Tuning a minibinder against a bacterial acetyltransferase

The target is the bacterial [ribosomal protein bS18]-alanine N-acetyltransferase.

Target sequence: MLIRTAIEDDLSKITLIEKRVFRFPWSTNQIKWELRSQHIALNYVMLLDDNIIGYIFTHTIDKEVQILNFAIDTPYQHKGYGEEFFSYFLDQFDEDISIILEVRKSNFSAINLYLKFGFSELGIREKYYSDGEDALVMKRKLLAHGLV

Starting binder sequence: MSRFGRYALRQAEKFFNADLELVNIKADFNPEKRMRVYVARFRDKKTGEIKTLIFEVGPPSEAGHAI

Here is the predicted structure of the unmutated complex.
Amino acid sequence: MLIRTAIEDDLSKITLIEKRVFRFPWSTNQIKWELRSQHIALNYVMLLDDNIIGYIFTHTIDKEVQILNFAIDTPYQHKGYGEEFFSYFLDQFDEDISIILEVRKSNFSAINLYLKFGFSELGIREKYYSDGEDALVMKRKLLAHGLV
Amino acid sequence: MSRFGRYALRQAEKFFNADLELVNIKADFNPEKRMRVYVARFRDKKTGEIKTLIFEVGPPSEAGHAI
Repeated sequence: MLIRTAIEDDLSKITLIEKRVFRFPWSTNQIKWELRSQHIALNYVMLLDDNIIGYIFTHTIDKEVQILNFAIDTPYQHKGYGEEFFSYFLDQFDEDISIILEVRKSNFSAINLYLKFGFSELGIREKYYSDGEDALVMKRKLLAHGLV
Repeated sequence: MSRFGRYALRQAEKFFNADLELVNIKADFNPEKRMRVYVARFRDKKTGEIKTLIFEVGPPSEAGHAI
């Protein structure tokens, strides 16, 4: 198993997974834009046997990290890969930051994972999603010193 | 300061023609465009005035989680 920063050549494989796992996937142009956006983006892919099985797209703005898109390919979901990937992602930060995300209120699987990783509910963005669903806003403060 | 923080500061100094200091950047949501925006606040080093610049970053998209 390998986790590395995403590169532009990952576009086609990421696009295929995106269309497989989401009802309302990001467009190929959106994914391409994020893969090229060196001034704001920090993106990773997870590989199993040299195949991309997941990705995480983020923006870093000041001391805040926004999680924009986090996906594991359908055959690998609910098997602990998301948990392993997210643990690795959090370990990459060596300074105090806040991590913030929006998630569908109905996405209990994702919400439960984020609660397990110490995220808490910050608020609601009403009708955030194109189909009218609200987003739950979740946040975690990550401290460089670790725990006392 | 993050890479985006440095980028935002340079853009704001150019836009306002001023010597500025980054105060913060906060994510927000533009409900009309259905897109994420980044609201950056700066302090003018000479006057102390707070100046604000809003960044629309990337095409419209919605947050996705499938794990």

All structures and binding changes here are computed, with none measured in the lab.

Is the F29L+R34M+G58Y+S61E variant a stronger binder than the starting design? Prediction: no, far weaker. Beforehand, the binder's Phe29 rests against target Arg125 and Tyr128, and its Arg34 hydrogen-bonds to the target backbone from Lys127 to Tyr129, which methionine's side chain cannot do. Binder positions 58 and 61, both near target Gln30, also grow. The variant cannot be placed reliably, so the cause stays open.

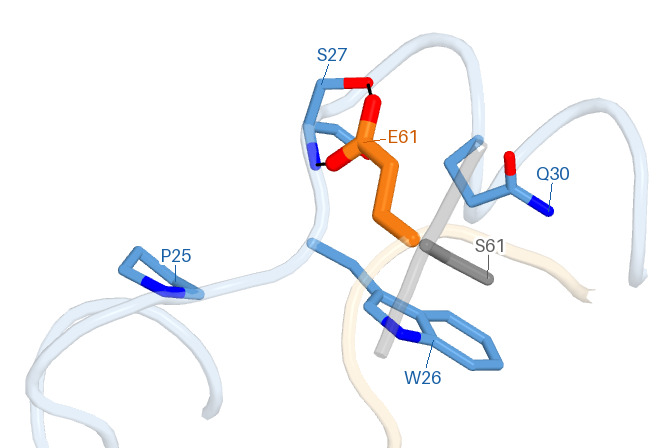
S61E beside target Trp26 and Gln30, with the old side chain gray, the new one orange and target residues blue. Dashes in these pictures mark polar contacts in a single prediction; some don't hold up in repeat predictions, and the text doesn't count them.

Which direction does binding move with V23L+F29I+V57Y? Prediction: downward. The binder's Tyr57 keeps valine's contacts with target Trp33 and Ile40 and adds a hydrogen bond to His39. However, binder Ile29 no longer reaches target Arg125, and binder Pro59 loses target Trp33. Binder position 23 stays off the interface. The losses may outweigh the added bond.

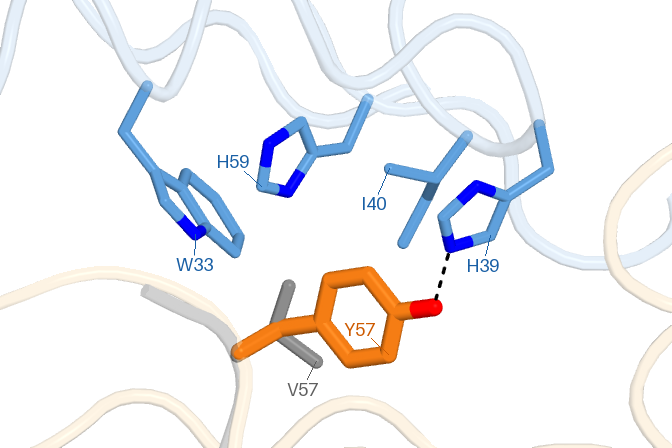
V57Y with target Trp33, His39 and Ile40.

Should we expect S2W+I25V+R36K+Y38M to boost binding? Prediction: no, expect a steep decline. In the starting design, binder Ser2 touches target Asp62, binder Ile25 touches target Ile61, and binder Arg36 forms a salt bridge with target Glu102. The binder's Tyr38 covers target Ile40 and Ile61 and hydrogen-bonds to His59. Losing that ring and hydroxyl could be costly, but no dependable pose emerges to show it.

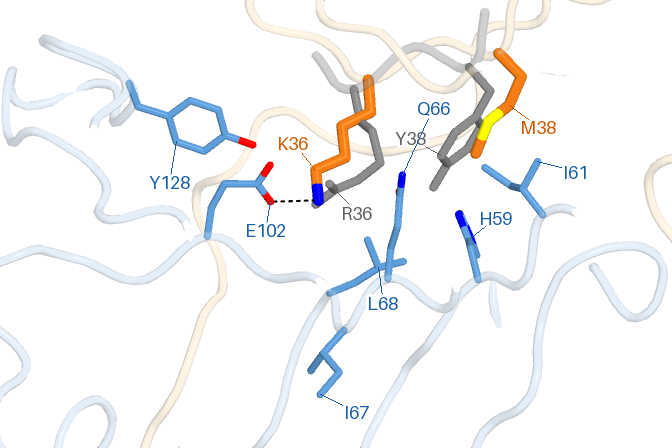
R36K and Y38M near target His59, Ile61 and Glu102.

Is E62Q a gain-of-affinity mutation? Prediction: no, affinity is about unchanged, and the starting design stays. The binder's Gln62 gives up glutamate's salt bridge with target Arg104 but keeps its hydrogen bonds to Trp26 and Ser130. The charge appears dispensable when a similarly sized polar group replaces it.

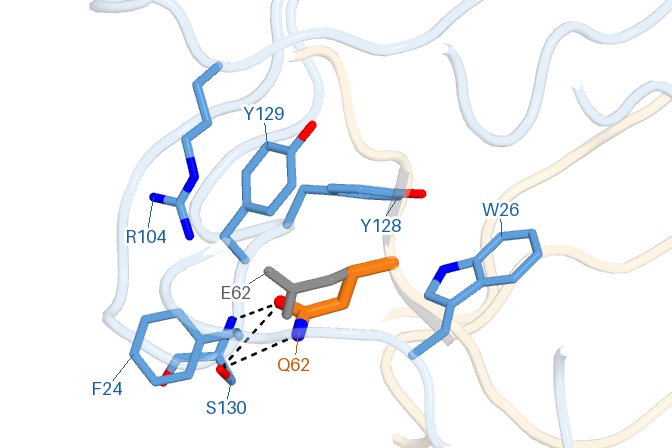
E62Q with target Trp26, Arg104 and Ser130.

Does Y38N+G58A+E62A+I67K make a stronger binder than the best design so far? Prediction: no, a much weaker one. These mutations remove the binder's Tyr38 ring and the polar side chain of its Glu62. They also put a positive charge at binder position 67, where isoleucine lies against target Phe70, Ile72 and Leu113. With the pose uncertain, no single mutation can be blamed.

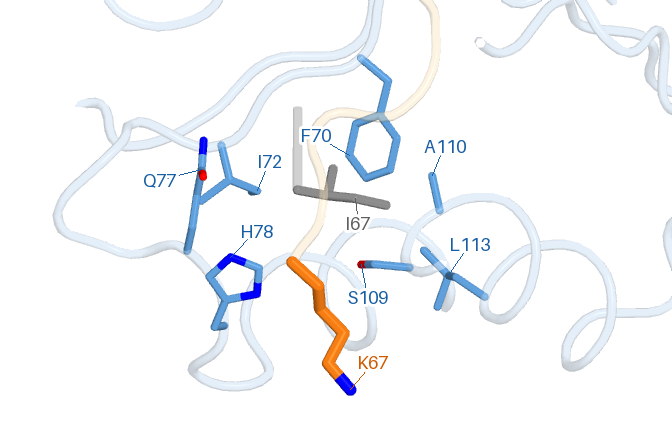
I67K near target Phe70, Ile72 and Leu113.

Which way does binding move with P59Y? Prediction: it stays roughly flat, and the mutation is not kept. Like proline, the binder's Tyr59 touches target Gln30 and Trp33. It adds contact with target Asn29 and a backbone hydrogen bond to Gln30, so extra contacts alone need not improve a design.

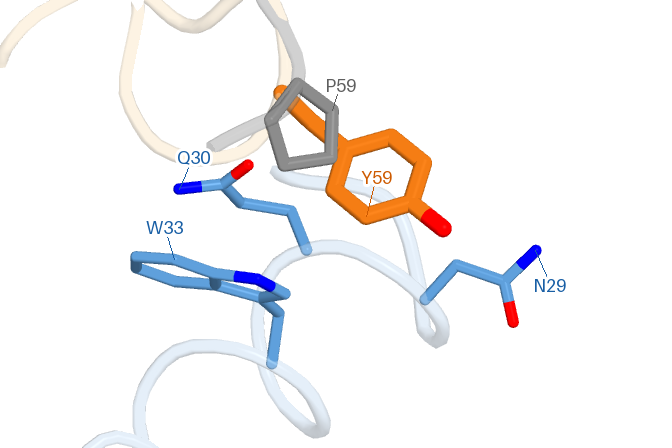
P59Y with target Asn29, Gln30 and Trp33.

Should we expect I67E to boost binding? Prediction: yes, a boost is likely, and this becomes the best design so far. The binder's last residue leaves the hydrophobic patch around target Phe70 and Ile72 for the more polar His78 and Ser109, which suit a carboxylate better.

The pose shifts too. Binder Glu62 takes over the backbone hydrogen bonds to target Leu68 and Phe70 from binder Gly64, while binder Ala63 and Ala66 settle against target Tyr114. The gain may come from this reseating of the tail, even though binder Arg36 loses its salt bridge to target Glu102.

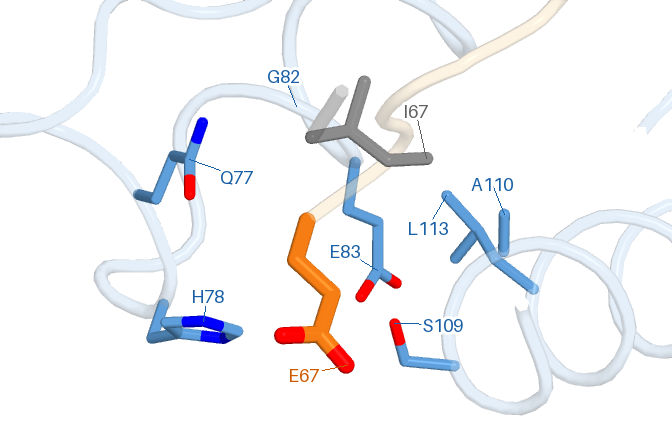
I67E with target His78, Ser109 and Leu113.

Is I25L+R34Y+G58K+A63L a gain-of-affinity combination? Prediction: no, it reduces affinity sharply. The binder's Ala63 sits against target Leu101 and Tyr114, where leucine may be too long. Binder Arg34, which bonds to the backbone of target Tyr128 and Tyr129, is also replaced, along with binder residues near target Ile61 and Gln30. No trustworthy pose separates these effects.

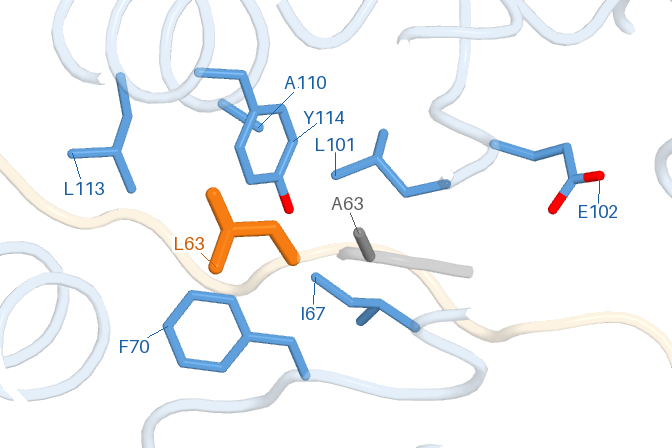
A63L near target Phe70, Leu101 and Tyr114.

Is the K26V+E62I+G64L variant a stronger binder than the best design so far? Prediction: no, far weaker. Binder position 26 has little contact either way. The binder's Ile62 and Leu64 find hydrophobic partners in target Leu101, Phe70 and Leu113, but the pose shifts and both positions lose their backbone hydrogen bonds, including those to Phe70. The salt bridge to target Arg104 also goes. Greasy contacts seem a poor trade for that backbone pairing.

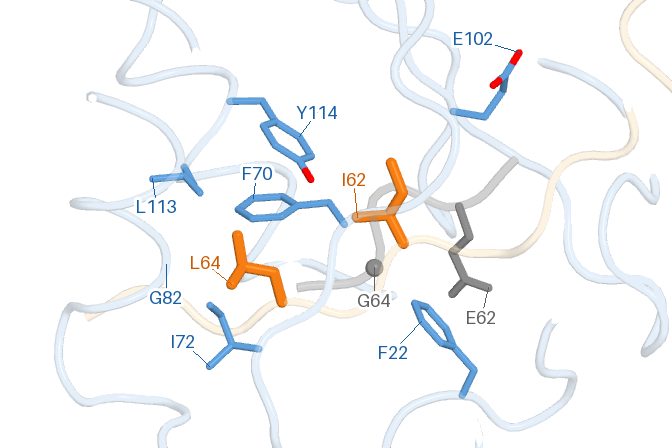
E62I and G64L with target Phe22, Phe70 and Leu113.

Which direction does binding move with K26Q+G58R+E62F? Prediction: steeply downward. Binder Lys26 and Gly58 only graze the target beforehand, whereas binder Glu62 sits among target Phe22, Arg104 and Tyr129. A bulky nonpolar ring may fit poorly there, though the variant's placement is too uncertain to tell.

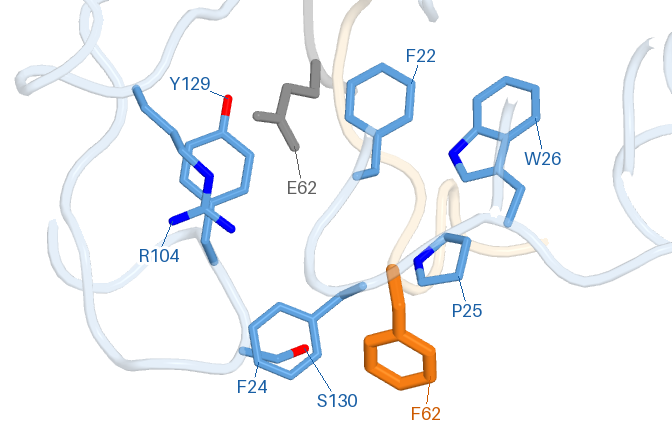
E62F near target Phe22, Arg104 and Tyr129, with the variant laid onto the earlier design's pose.

Should we expect A27Y+P59T+P60L+S61L to boost binding? Prediction: no, expect a large decline. The binder's Pro59 and Pro60 lie against target Trp26 and Tyr128, and its Ser61 fits beside target Leu68 and Glu102. Removing both prolines may loosen the tail, and larger residues at binder positions 27 and 61 may crowd the interface. No reliable pose confirms either idea.

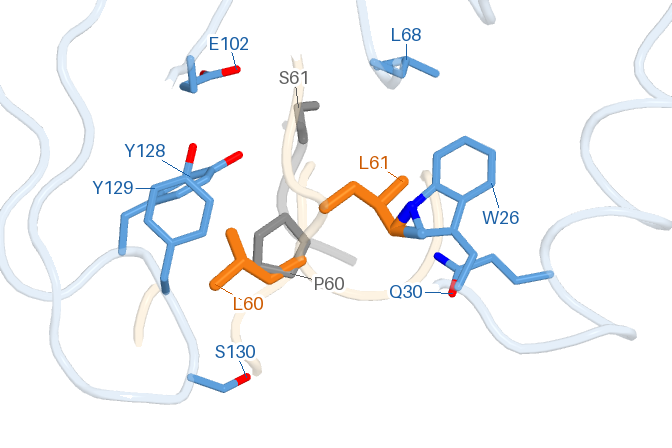
S61L and P60L near target Trp26, Leu68 and Tyr128.

Is E62Q a gain-of-affinity mutation now that the binder carries Glu67? Prediction: no, affinity is again about level, so the best design so far stands. The binder's Gln62 trades the salt bridge with target Arg104 for hydrogen bonds to Glu18 and the Phe24 backbone. Its pairing with target Leu68 and Phe70 survives, which may explain why the swap is tolerated.

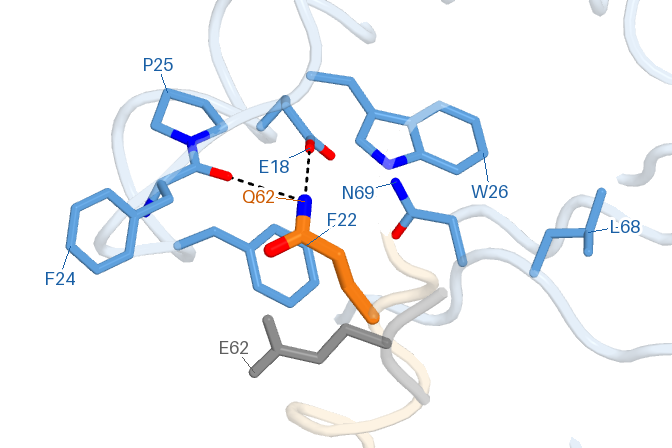
E62Q with target Glu18, Phe24 and Leu68.

Does R34H+E62Q+A66V make a stronger binder than the best design so far? Prediction: yes, stronger, and all three mutations carry forward. The binder's His34 still bonds to the target backbone, now at Tyr128 and Ser130, and its Gln62 again bonds to target Glu18. Binder Val66 keeps alanine's contacts with target Phe70 and Ala110 and reaches Ile72, while losing Leu113 and Tyr114. Since E62Q alone is neutral, the gain probably involves His34, Val66 or the combination.

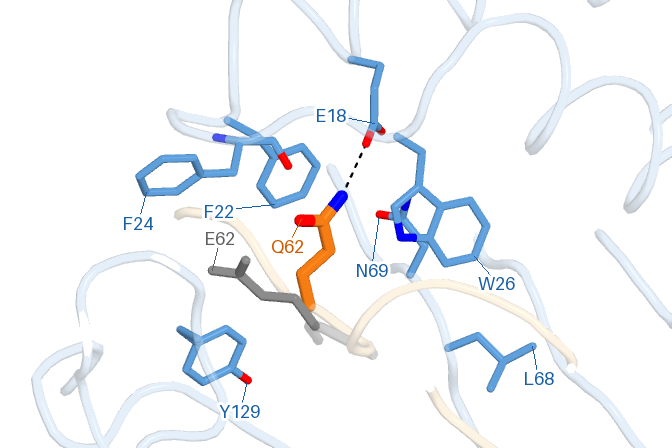
E62Q with target Glu18, Phe22 and Asn69.

Which way does binding move with F29I+Y38H+V57S+G64Y? Prediction: far downward. The binder loses the Phe29 ring beside target Arg125 and Tyr128, has a smaller ring by target His59, and turns polar at position 57. Its Gly64, whose backbone bonds to target Phe70 and Asn107, may have no room for tyrosine. The complex is too uncertain to single out a cause.

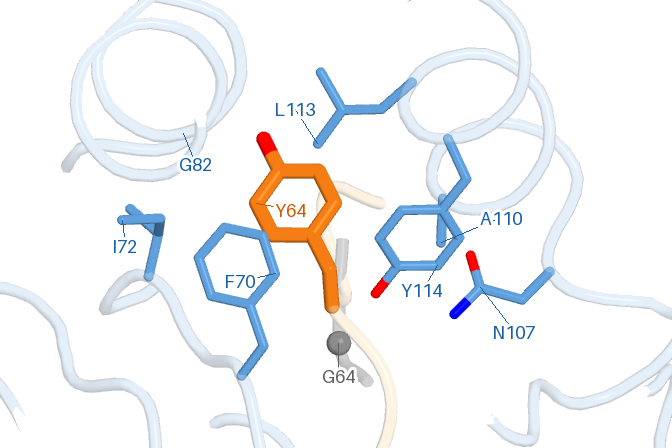
G64Y near target Phe70, Ile72 and Asn107.

Should we expect R36I+V57Q+S61F+G64Y to boost binding? Prediction: no, expect a severe decline. The binder adopts a different pose. Its Phe61 lies by target Leu122 and Val137, without serine's hydrogen bonds to Glu102 and Tyr128, and its Tyr64 makes no lasting contact. Binder Ile36 moves from target Leu68 to Ile61, and binder Gln57 from target Gln30 to Arg125. The large rings plausibly keep the tail out of its site.

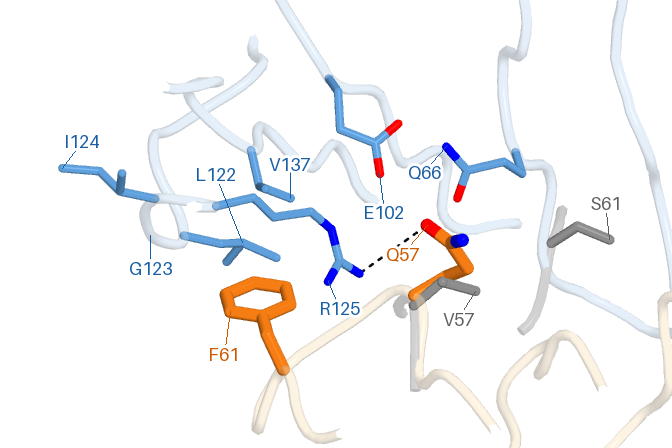
S61F and V57Q near target Leu122, Arg125 and Val137, with the old binder laid onto the new pose.

Is F29Y+R36K+G64N+E67D a gain-of-affinity combination? Prediction: no, it reduces affinity. The binder's Tyr29 keeps phenylalanine's contacts, and its Asn64 keeps glycine's backbone bonds while reaching target Val21 and Phe22. Binder Lys36 gains a salt bridge with target Glu102 but sits near the like-charged Arg125, and the shorter binder Asp67 loses the backbone bond to target His78. Either drawback could contribute.

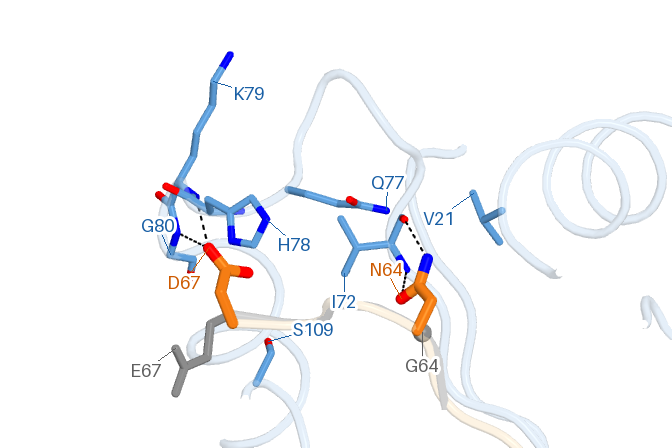
E67D and G64N with target Val21, His78 and Ser109.

Is the R3Q+V57M+A63V+H65N variant a stronger binder than the best design so far? Prediction: yes, stronger, and all four mutations are kept. The binder's Val63 retains alanine's backbone bond to target Asn107 and nestles among Phe70, Val103, Ala110 and Tyr114. Binder Asn65 adds hydrogen bonds to target Gln77, His78 and Ser109, where histidine only touched Gln77. Binder Met57 reaches target Trp33, and binder Gln3 stays against target His39 but loses a bond to Gln38. A better match to both greasy and polar surfaces may explain the gain, though no mutation is isolated.

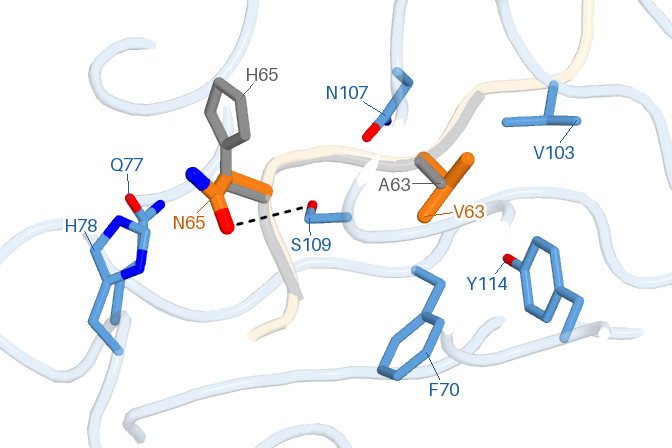
A63V and H65N with target Phe70, His78, Ser109 and Tyr114.

This last variant is the best overall. It carries R3Q+R34H+V57M+E62Q+A63V+H65N+A66V+I67E, has a confidently modelled interface and is predicted to bind far better than the starting design.

Final binder sequence: MSQFGRYALRQAEKFFNADLELVNIKADFNPEKHMRVYVARFRDKKTGEIKTLIFEMGPPSQVGNVE

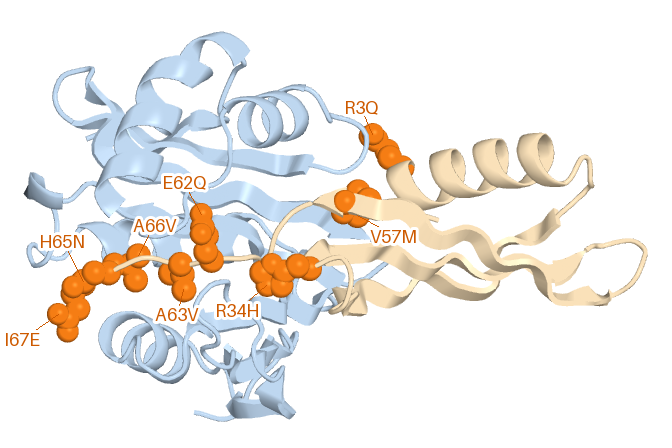
The final complex, with the target pale blue, the binder pale orange and side chains that differ from the start as orange spheres.

The predictions favor a binder whose tail pairs its backbone with target Leu68 and Phe70. Along that tail, they favor a small hydrogen-bonding serine at position 61, glutamine or glutamate at 62 and glycine at 64. Compact hydrophobic valines at binder positions 63 and 66 suit the surface around target Phe70 and Ala110, while Asn65 and Glu67 suit target His78 and Ser109. Only I67E improves the prediction as a lone mutation.

Outside the tail, the favored binder keeps aromatic Phe4, Tyr7 and Tyr38 against the target patch of His39, Ile40, His59 and Ile61. It also keeps Phe29 beside target Arg125 and Tyr128, with a hydrogen-bonding side chain at binder position 34 for the nearby target backbone.

The predictions argue against bulky hydrophobic residues at binder positions 61 to 64, and against replacing Tyr38 or Gly58, although that evidence comes entirely from combined mutations. Above all, they favor keeping the tail's backbone hydrogen bonds intact.